User: The target is a TniQ family protein from Pseudomonas.

Target sequence: MLLQIQPDESLISFVIRTIHINQYSPELSLLDDLSPRSSFDTKQLRKIAGLTGWGGCYGFNRLVHNHTMLAAKHVIKVDQDISYSGPLYASKASRLDMLSSAYCPDCVREDLESQGFSYWRRYTYPKVTVCHKHNTVLLERCHFCERPFSYKGHSLDVMWRGCKGRQLCEAPSTPNLDALALRRVAADRKLTQ

Starting binder: SAYLRRVLSMTDAELFELGKRQLREAPPGVQTPEQRERTQQTQRELNRRYFSRDRHDLARRAA

In silico complex, binder last:
């Protein structure tokens, strides 16, 4: 275990950061069957939860609730963040689609100013289109090369490696004009906080 | 702070070992406030070194 998962960090962002930094250290055995991908099964999620430093069912449920879209699928558990105790949140179909395919340039700029790096955030639902913090349109594709942020598109390590000599913080922000979209993301965050 | 100055002066290898030790000895759920603050400072420097543009250039040369 080397990295702490960040607030609101998406599962795939944490996995990619862990794989990336581990390239500079020979301790690779926990990562042998992990790779950047569009989904993870329950066995892989247990391994990832172990990397966060939180043990057992508590650690698994904490990971799923705070860093994946499964919290949104379990809207009836709006107060479960108190304990995370009990059986695993994962079902028999525990495949998690990686939906951190978008970012807010203002969030990235703020992260760089406050802590010197940024990361991909979890959004509550698959088609969240608005940054609730800045009321800006989320970028689903790279401003510099136009490739979508996806497993088979533009690799998510572009957050740190840059694209065509440019960093993602250099992309312009577009103000959101859809008041309904903003209200939806605010409501969804209230239900899953 | 004296702790932050020590972290900033460490080699990458020293910082890796410190970060692993901190999280092994005091996982996020059981940290004292002091352990949390020190771990956060260590984690910030690790992240700054390995997730900046300059680090990718250094990693190519070191590998």
């Amino acid at each position: 275990m080397l990295l702490q998962i960040q607030p609101d960090e998406s599962l795939i962002s944490f996995v990619i950061r862990t794989i990336h930094i581990n390239q500079y250290s020979p301790e690779l055995s926990l990562l042998d069957d992990l790779s950047p991908r569009s989904s993870f099964d329950t066995k892989q999620l247990r391994k990832i939860a172990g990397l966060t430093g939180w043990g057992g069912c508590y650690g698994f449920n904490r990971l799923v609730h705070n860093h994946t879209m499964l919290a949104a699928k379990h809207v009836i558990k709006v107060d479960q963040d108190i304990s995370y105790s009990g059986p695993l949140y994962a079902s028999k179909a525990s495949r998690l689609d990686m939906l951190s395919s978008a970012y807010c340039p203002d969030c990235v700029r703020e992260d760089l100013e406050s802590q010197g790096f940024s990361y991909w955030r979890r959004y509550t639902y698959p088609k969240v289109t608005v940054c609730h913090k800045h009321n800006t349109v989320l970028l689903e594709r790279c401003h510099f090369c136009e490739r979508p942020f996806s497993y088979k598109g533009h690799s998510l390590d572009v957050m740190w490696r840059g694209c065509k000599g440019r960093q993602l913080c250099e992309a312009p922000s577009t103000p959101n004009l859809d008041a309904l979209a903003l209200r939806r993301v605010a409501a969804d965050r209230k239900l899953t906080q | 702070s004296a702790y932050l100055r020590r972290v900033l002066s460490m080699t990458d290898a020293e910082l890796f070992e410190l970060g692993k030790r901190q999280l092994r000895e005091a996982p996020p759920g059981v940290q004292t406030p002091e352990q949390r603050e020190r771990t956060q400072q260590t984690q910030r420097e690790l992240n700054r070194r390995y997730f900046s543009r300059d680090r990718h250039d250094l990693a190519r040369r070191a590998a």

Model: All structures and outcomes here come from a predictive model, and real binding may differ.

User: What does R48E do in the binder's third helix?

Model: Predicted affinity decreases sharply. R48 only grazes target G116, yet with glutamate the model cannot place the binder reliably. Charge reversal may matter, but that faint contact does not explain the loss. The starting design remains the incumbent.

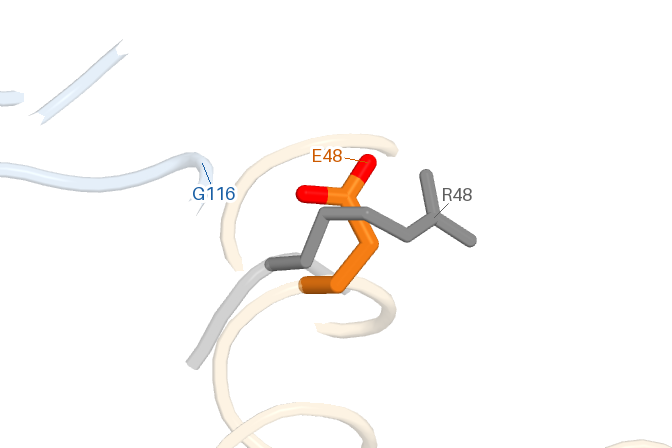
R48E near target G116, with the old side chain gray, the new one orange and target residues blue. The close-ups each come from a single predicted structure, whose polar contacts are dashed; the text goes by what most predictions agree on, which may be fewer bonds.

User: And L23Q, in the second helix?

Model: This replacement is expected to enhance affinity, and it enters the incumbent. Leucine lies against target M1, L2, L3 and Q4. Glutamine keeps only M1 and L2 but hydrogen-bonds to the L2 backbone, which plausibly outweighs the lost packing.

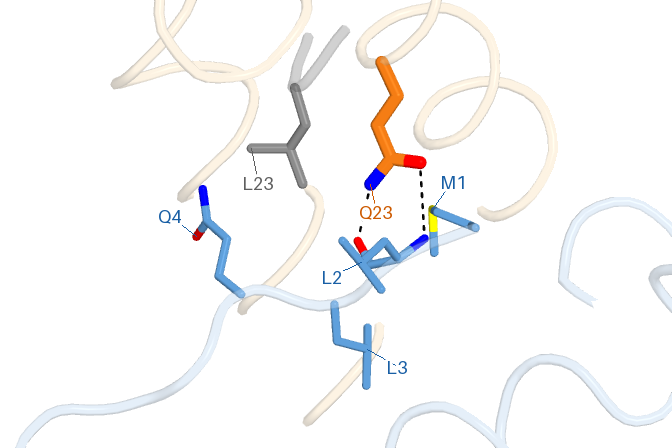
L23Q beside target M1, L2, L3 and Q4.

User: How does F51E/D54G fare?

Model: It underperforms badly in silico, with no dependable binding position, and is dropped. In the third helix, F51 nestles among target L3, R17, H20, I21 and W160, while D54 has no lasting contact. A charge in that largely hydrophobic site is the likelier cause, though this pair cannot settle it.

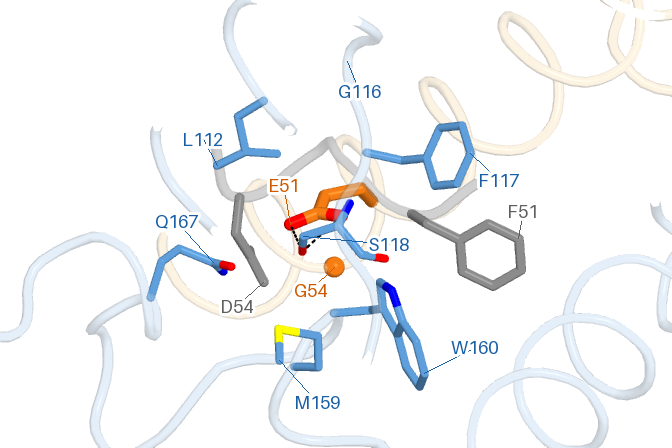
F51E/D54G with target L112, G116, F117, S118, M159, W160 and Q167.

User: What about D54G alone?

Model: Computed binding is essentially unchanged, so the incumbent stays. Glycine brushes target W160 and R161. Binder Y50 gains contacts with target H20 and W160, while binder F51 loses target L3 and R17. This points to F51E as the problem in the previous pair.

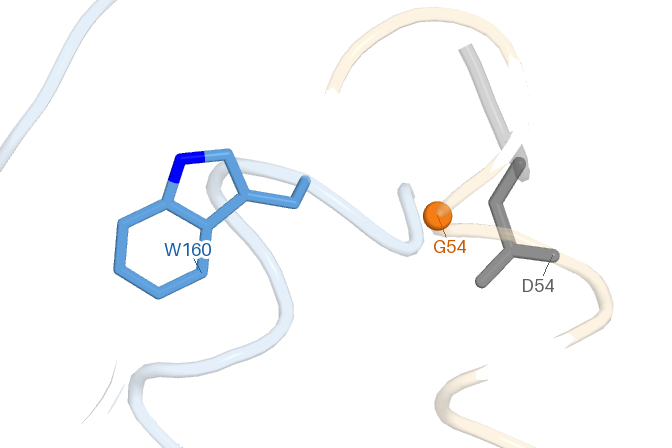
D54G near target W160, with the old binder overlaid on the new pose.

User: What happens with F51D/R55M/L58F?

Model: Computed binding goes down steeply, and the candidate is discarded. Binder R55 and L58, also in the third helix, have no stable contacts to lose, whereas F51 gives up its ring for a short acid. The model finds no convincing complex. Position 51 is again the suspect, although it is not isolated.

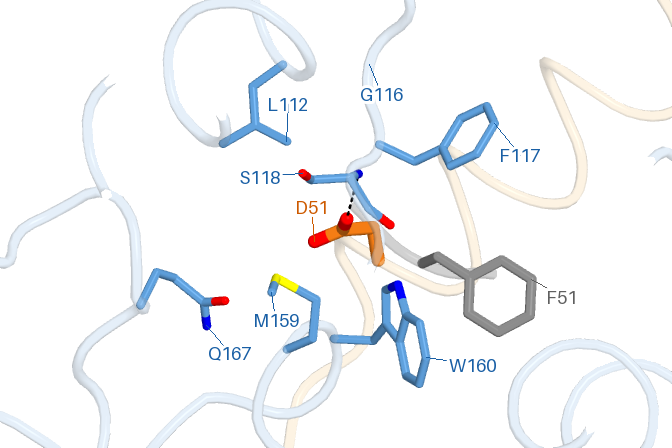
F51D with target L112, G116, F117, S118, M159, W160 and Q167.

User: And Q23S/R48M?

Model: The pair is expected to reduce affinity greatly and is not kept. Serine still touches target M1 but loses L2 and its backbone hydrogen bond, probably because it is too short. Methionine meets target G116 as arginine does, though without the charge. Either replacement could contribute.

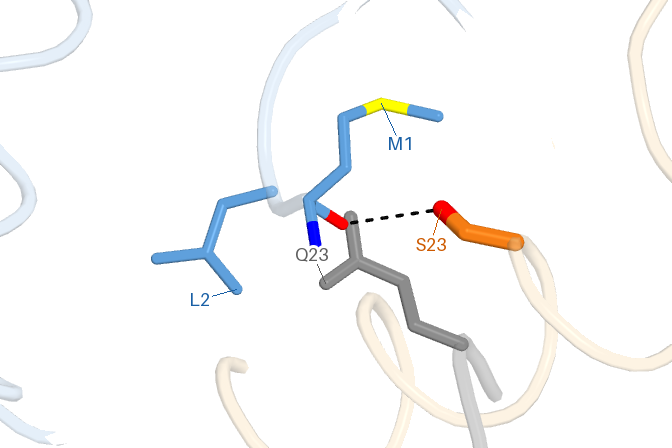
Q23S beside target M1 and L2.

User: Does H56S change anything?

Model: Predicted affinity holds about level, and the incumbent stands. In the starting design this third-helix histidine touches target H20, W160 and R161, but in the incumbent it has no persistent contact. Neither does serine.

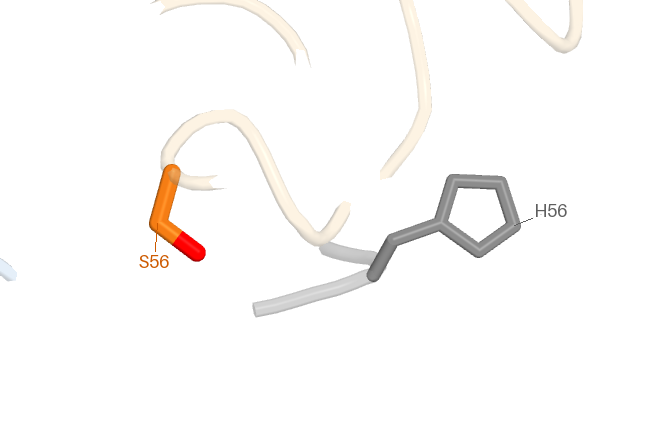
H56S, with the old binder overlaid on the new pose and no target residue near enough to draw.

User: How about K20Q/N47L/D54E?

Model: This candidate underperforms in silico and is set aside. In the second helix, glutamine gives up K20's salt bridge to target E27. In the third, leucine trades N47's hydrogen bond to target R17 for packing against L3 and I21, while keeping F117. Binder E54 only skims target W160 and R161. The lost polar pairings may be responsible, but the binder also shifts, and no replacement is isolated.

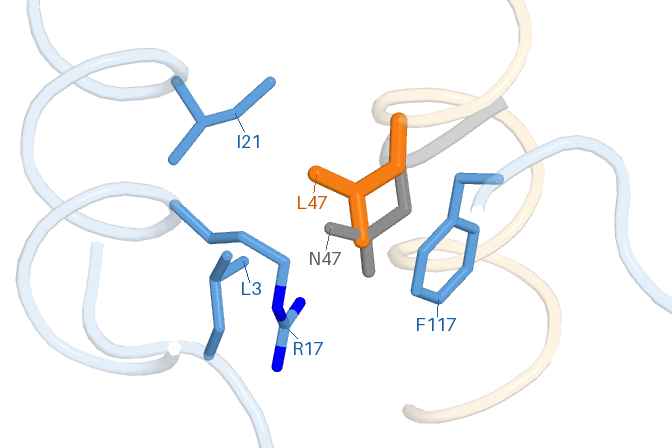
N47L among target L3, R17, I21 and F117.

User: What is the outcome for L46P/N47K?

Model: Predicted affinity decreases drastically, so neither is carried forward. Binder L46 rests against target M1, and N47 bonds to target R17, but the candidate has no reliable placement. Proline may disrupt the third helix, and lysine would bring a positive charge near the target's arginine.

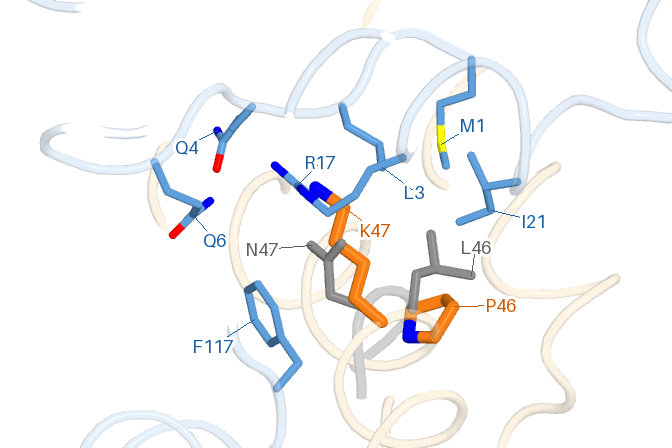
L46P/N47K overlaid on the earlier design's pose, with target M1, L3, Q4, Q6, R17, I21 and F117.

User: And Q43R/L46I/R55I?

Model: Computed binding goes down heavily, and the incumbent holds. Binder Q43, in the third helix, hydrogen-bonds to the backbone of target L2 and Q4, an arrangement the longer arginine may be unable to reproduce. Isoleucine also alters the contact of binder L46 with target M1, while R55 has no steady partner. The candidate's placement is too uncertain to apportion blame.

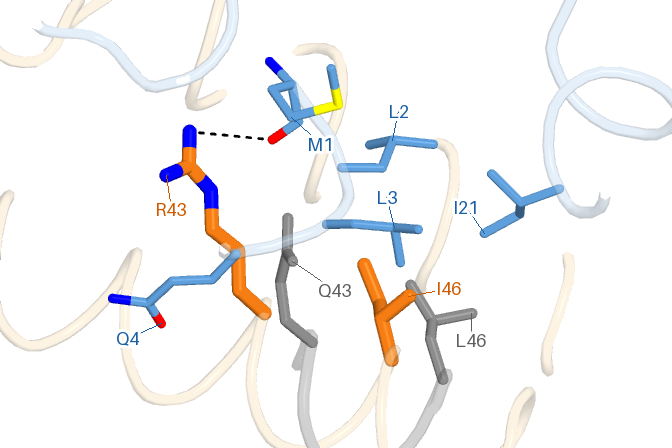
Q43R/L46I with target M1, L2, L3, Q4 and I21.

User: What does F51E do by itself?

Model: It is expected to reduce affinity severely and is rejected. This replacement alone leaves the model without a credible complex. An acid apparently cannot stand in for the ring against target L3, I21 and W160, even with R17 nearby.

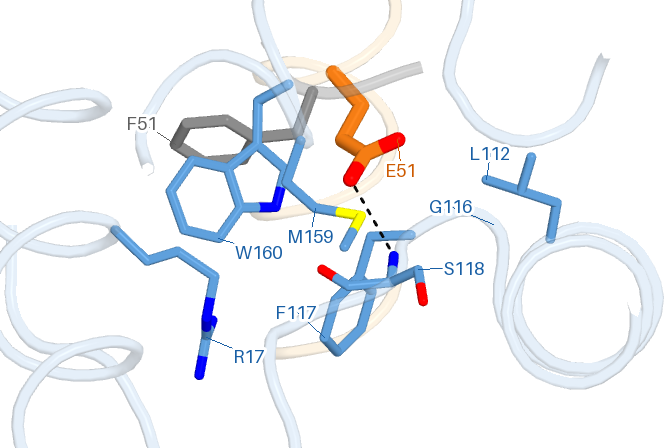
F51E with target R17, L112, G116, F117, S118, M159 and W160.

User: And F51L?

Model: It performs about like the incumbent in silico and is not adopted. Leucine keeps target R17, H20, I21 and W160, exchanging L3 for F117 as the binder shifts. Hydrophobic bulk seems sufficient here, even without a ring.

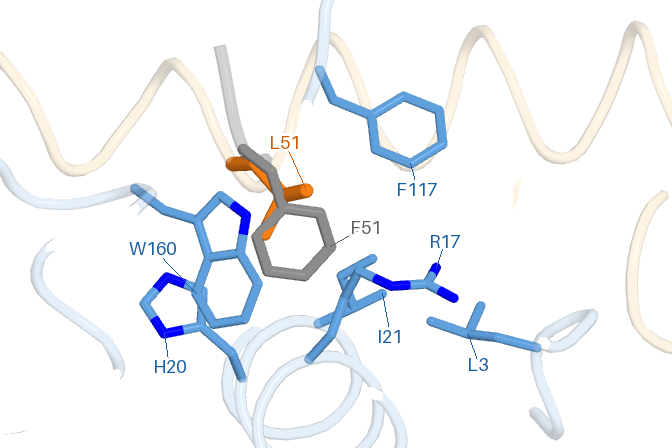
F51L among target L3, R17, H20, I21, F117 and W160.

User: How does Q22L/F51Y compare?

Model: Predicted affinity increases, making this the incumbent. The binder shifts, and tyrosine leaves target L3, R17, H20 and I21 for L112, F117, S118 and M159, while keeping W160. It also hydrogen-bonds to the M159 backbone. Binder position 22, in the second helix, has no regular contact before or after, so tyrosine is the likelier contributor, though the two are not separated.

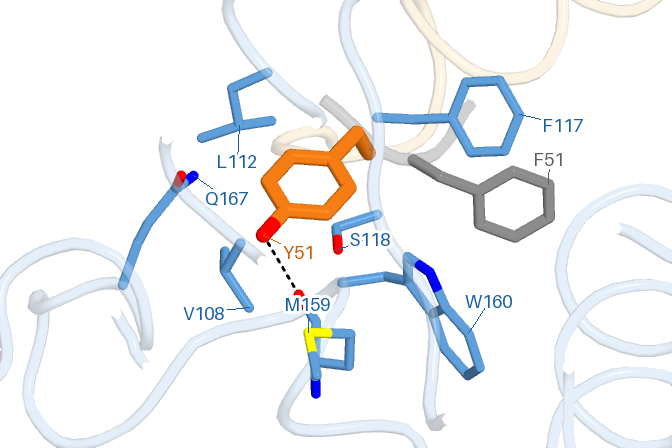
F51Y with target V108, L112, F117, S118, M159, W160 and Q167.

User: What about F16W/Y50S/H56S?

Model: The candidate outperforms the incumbent in silico, and all three are kept. In the second helix, tryptophan covers the same target residues as phenylalanine, M1, I21, N22 and S25, with a larger ring. Binder S50 retains target I21 but loses Y24 and a hydrogen bond to H20, and binder S56 stays out of contact.

Binder D54 now bonds to target H20 and leans on W160, perhaps using room freed at position 50. Binder Y51 loses target S118 and M159, so its hydrogen bond appears dispensable. The gain belongs to the set as a whole.

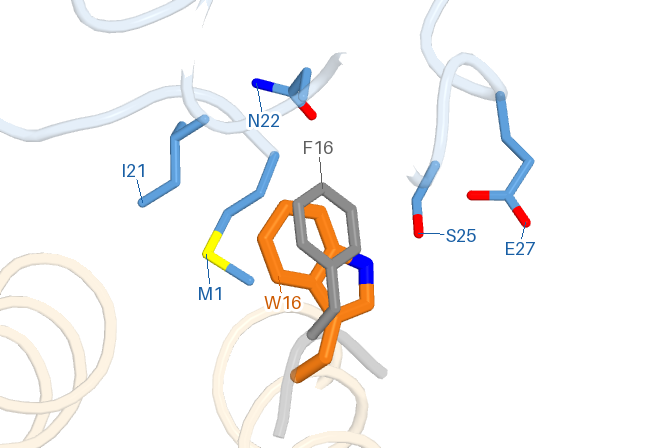
F16W with target M1, I21, N22, S25 and E27.

User: And K20H/R44F?

Model: Computed binding goes up, and both join the incumbent. Binder K20 by now only grazes target M1 and E27, whereas histidine sits against both and hydrogen-bonds to target S25. In the third helix, R44 touches target Q115, and phenylalanine adds Q6 and F117, plausibly benefiting from contact between aromatic rings. Binder W16 also extends to target Y24 and P26. Neither replacement can claim the credit alone.

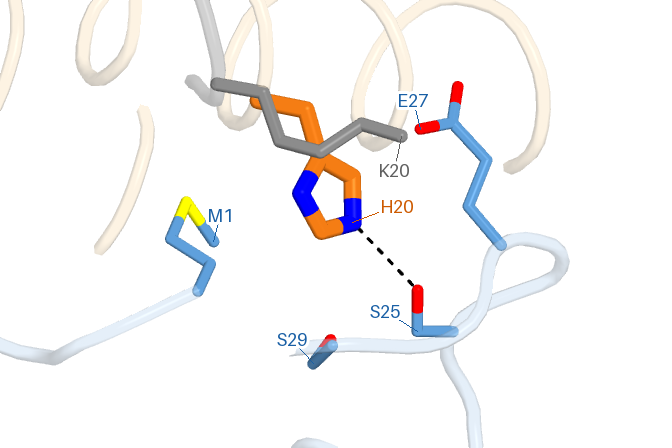
K20H with target M1, S25, E27 and S29.

User: Which design is best overall?

Model: The one carrying F16W/K20H/Q22L/L23Q/R44F/Y50S/F51Y/H56S. Its predicted affinity is far above that of the starting design, and its interface is modelled with confidence.

Final binder: SAYLRRVLSMTDAELWELGHRLQREAPPGVQTPEQRERTQQTQFELNRRSYSRDRSDLARRAA

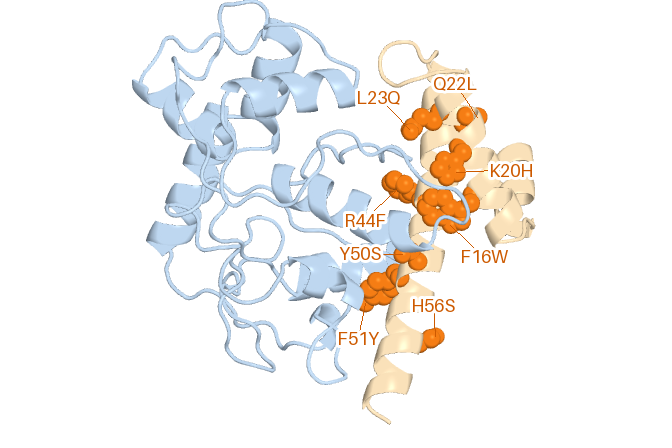
The final complex, with the target pale blue, the binder pale orange and side chains that differ from the start as orange spheres.

User: What does this target want from a binder?

Model: The predictions favor polar side chains that reach the backbone at the start of the target chain: binder Q23 bonds to target L2, and binder Q43 to L2 and Q4. They also favor large, uncharged side chains on the hydrophobic patches. Binder W16 covers target M1, I21 and Y24, binder F44 meets target F117, and binder Y51 lies against target L112, F117 and W160.

Around these, the best design pairs binder H20 with target S25, binder R24 with target E27, binder N47 with target R17, and binder D54 with target H20 and Y24. Binder positions 54 and 56 tolerate small residues in the designs where they are changed singly.

The clearest things to avoid are glutamates at binder positions 48 and 51. Aspartate at 51, serine at 23, arginine at 43, proline at 46, and leucine or lysine at 47 also accompany lower predicted affinity, though only in combination with other replacements.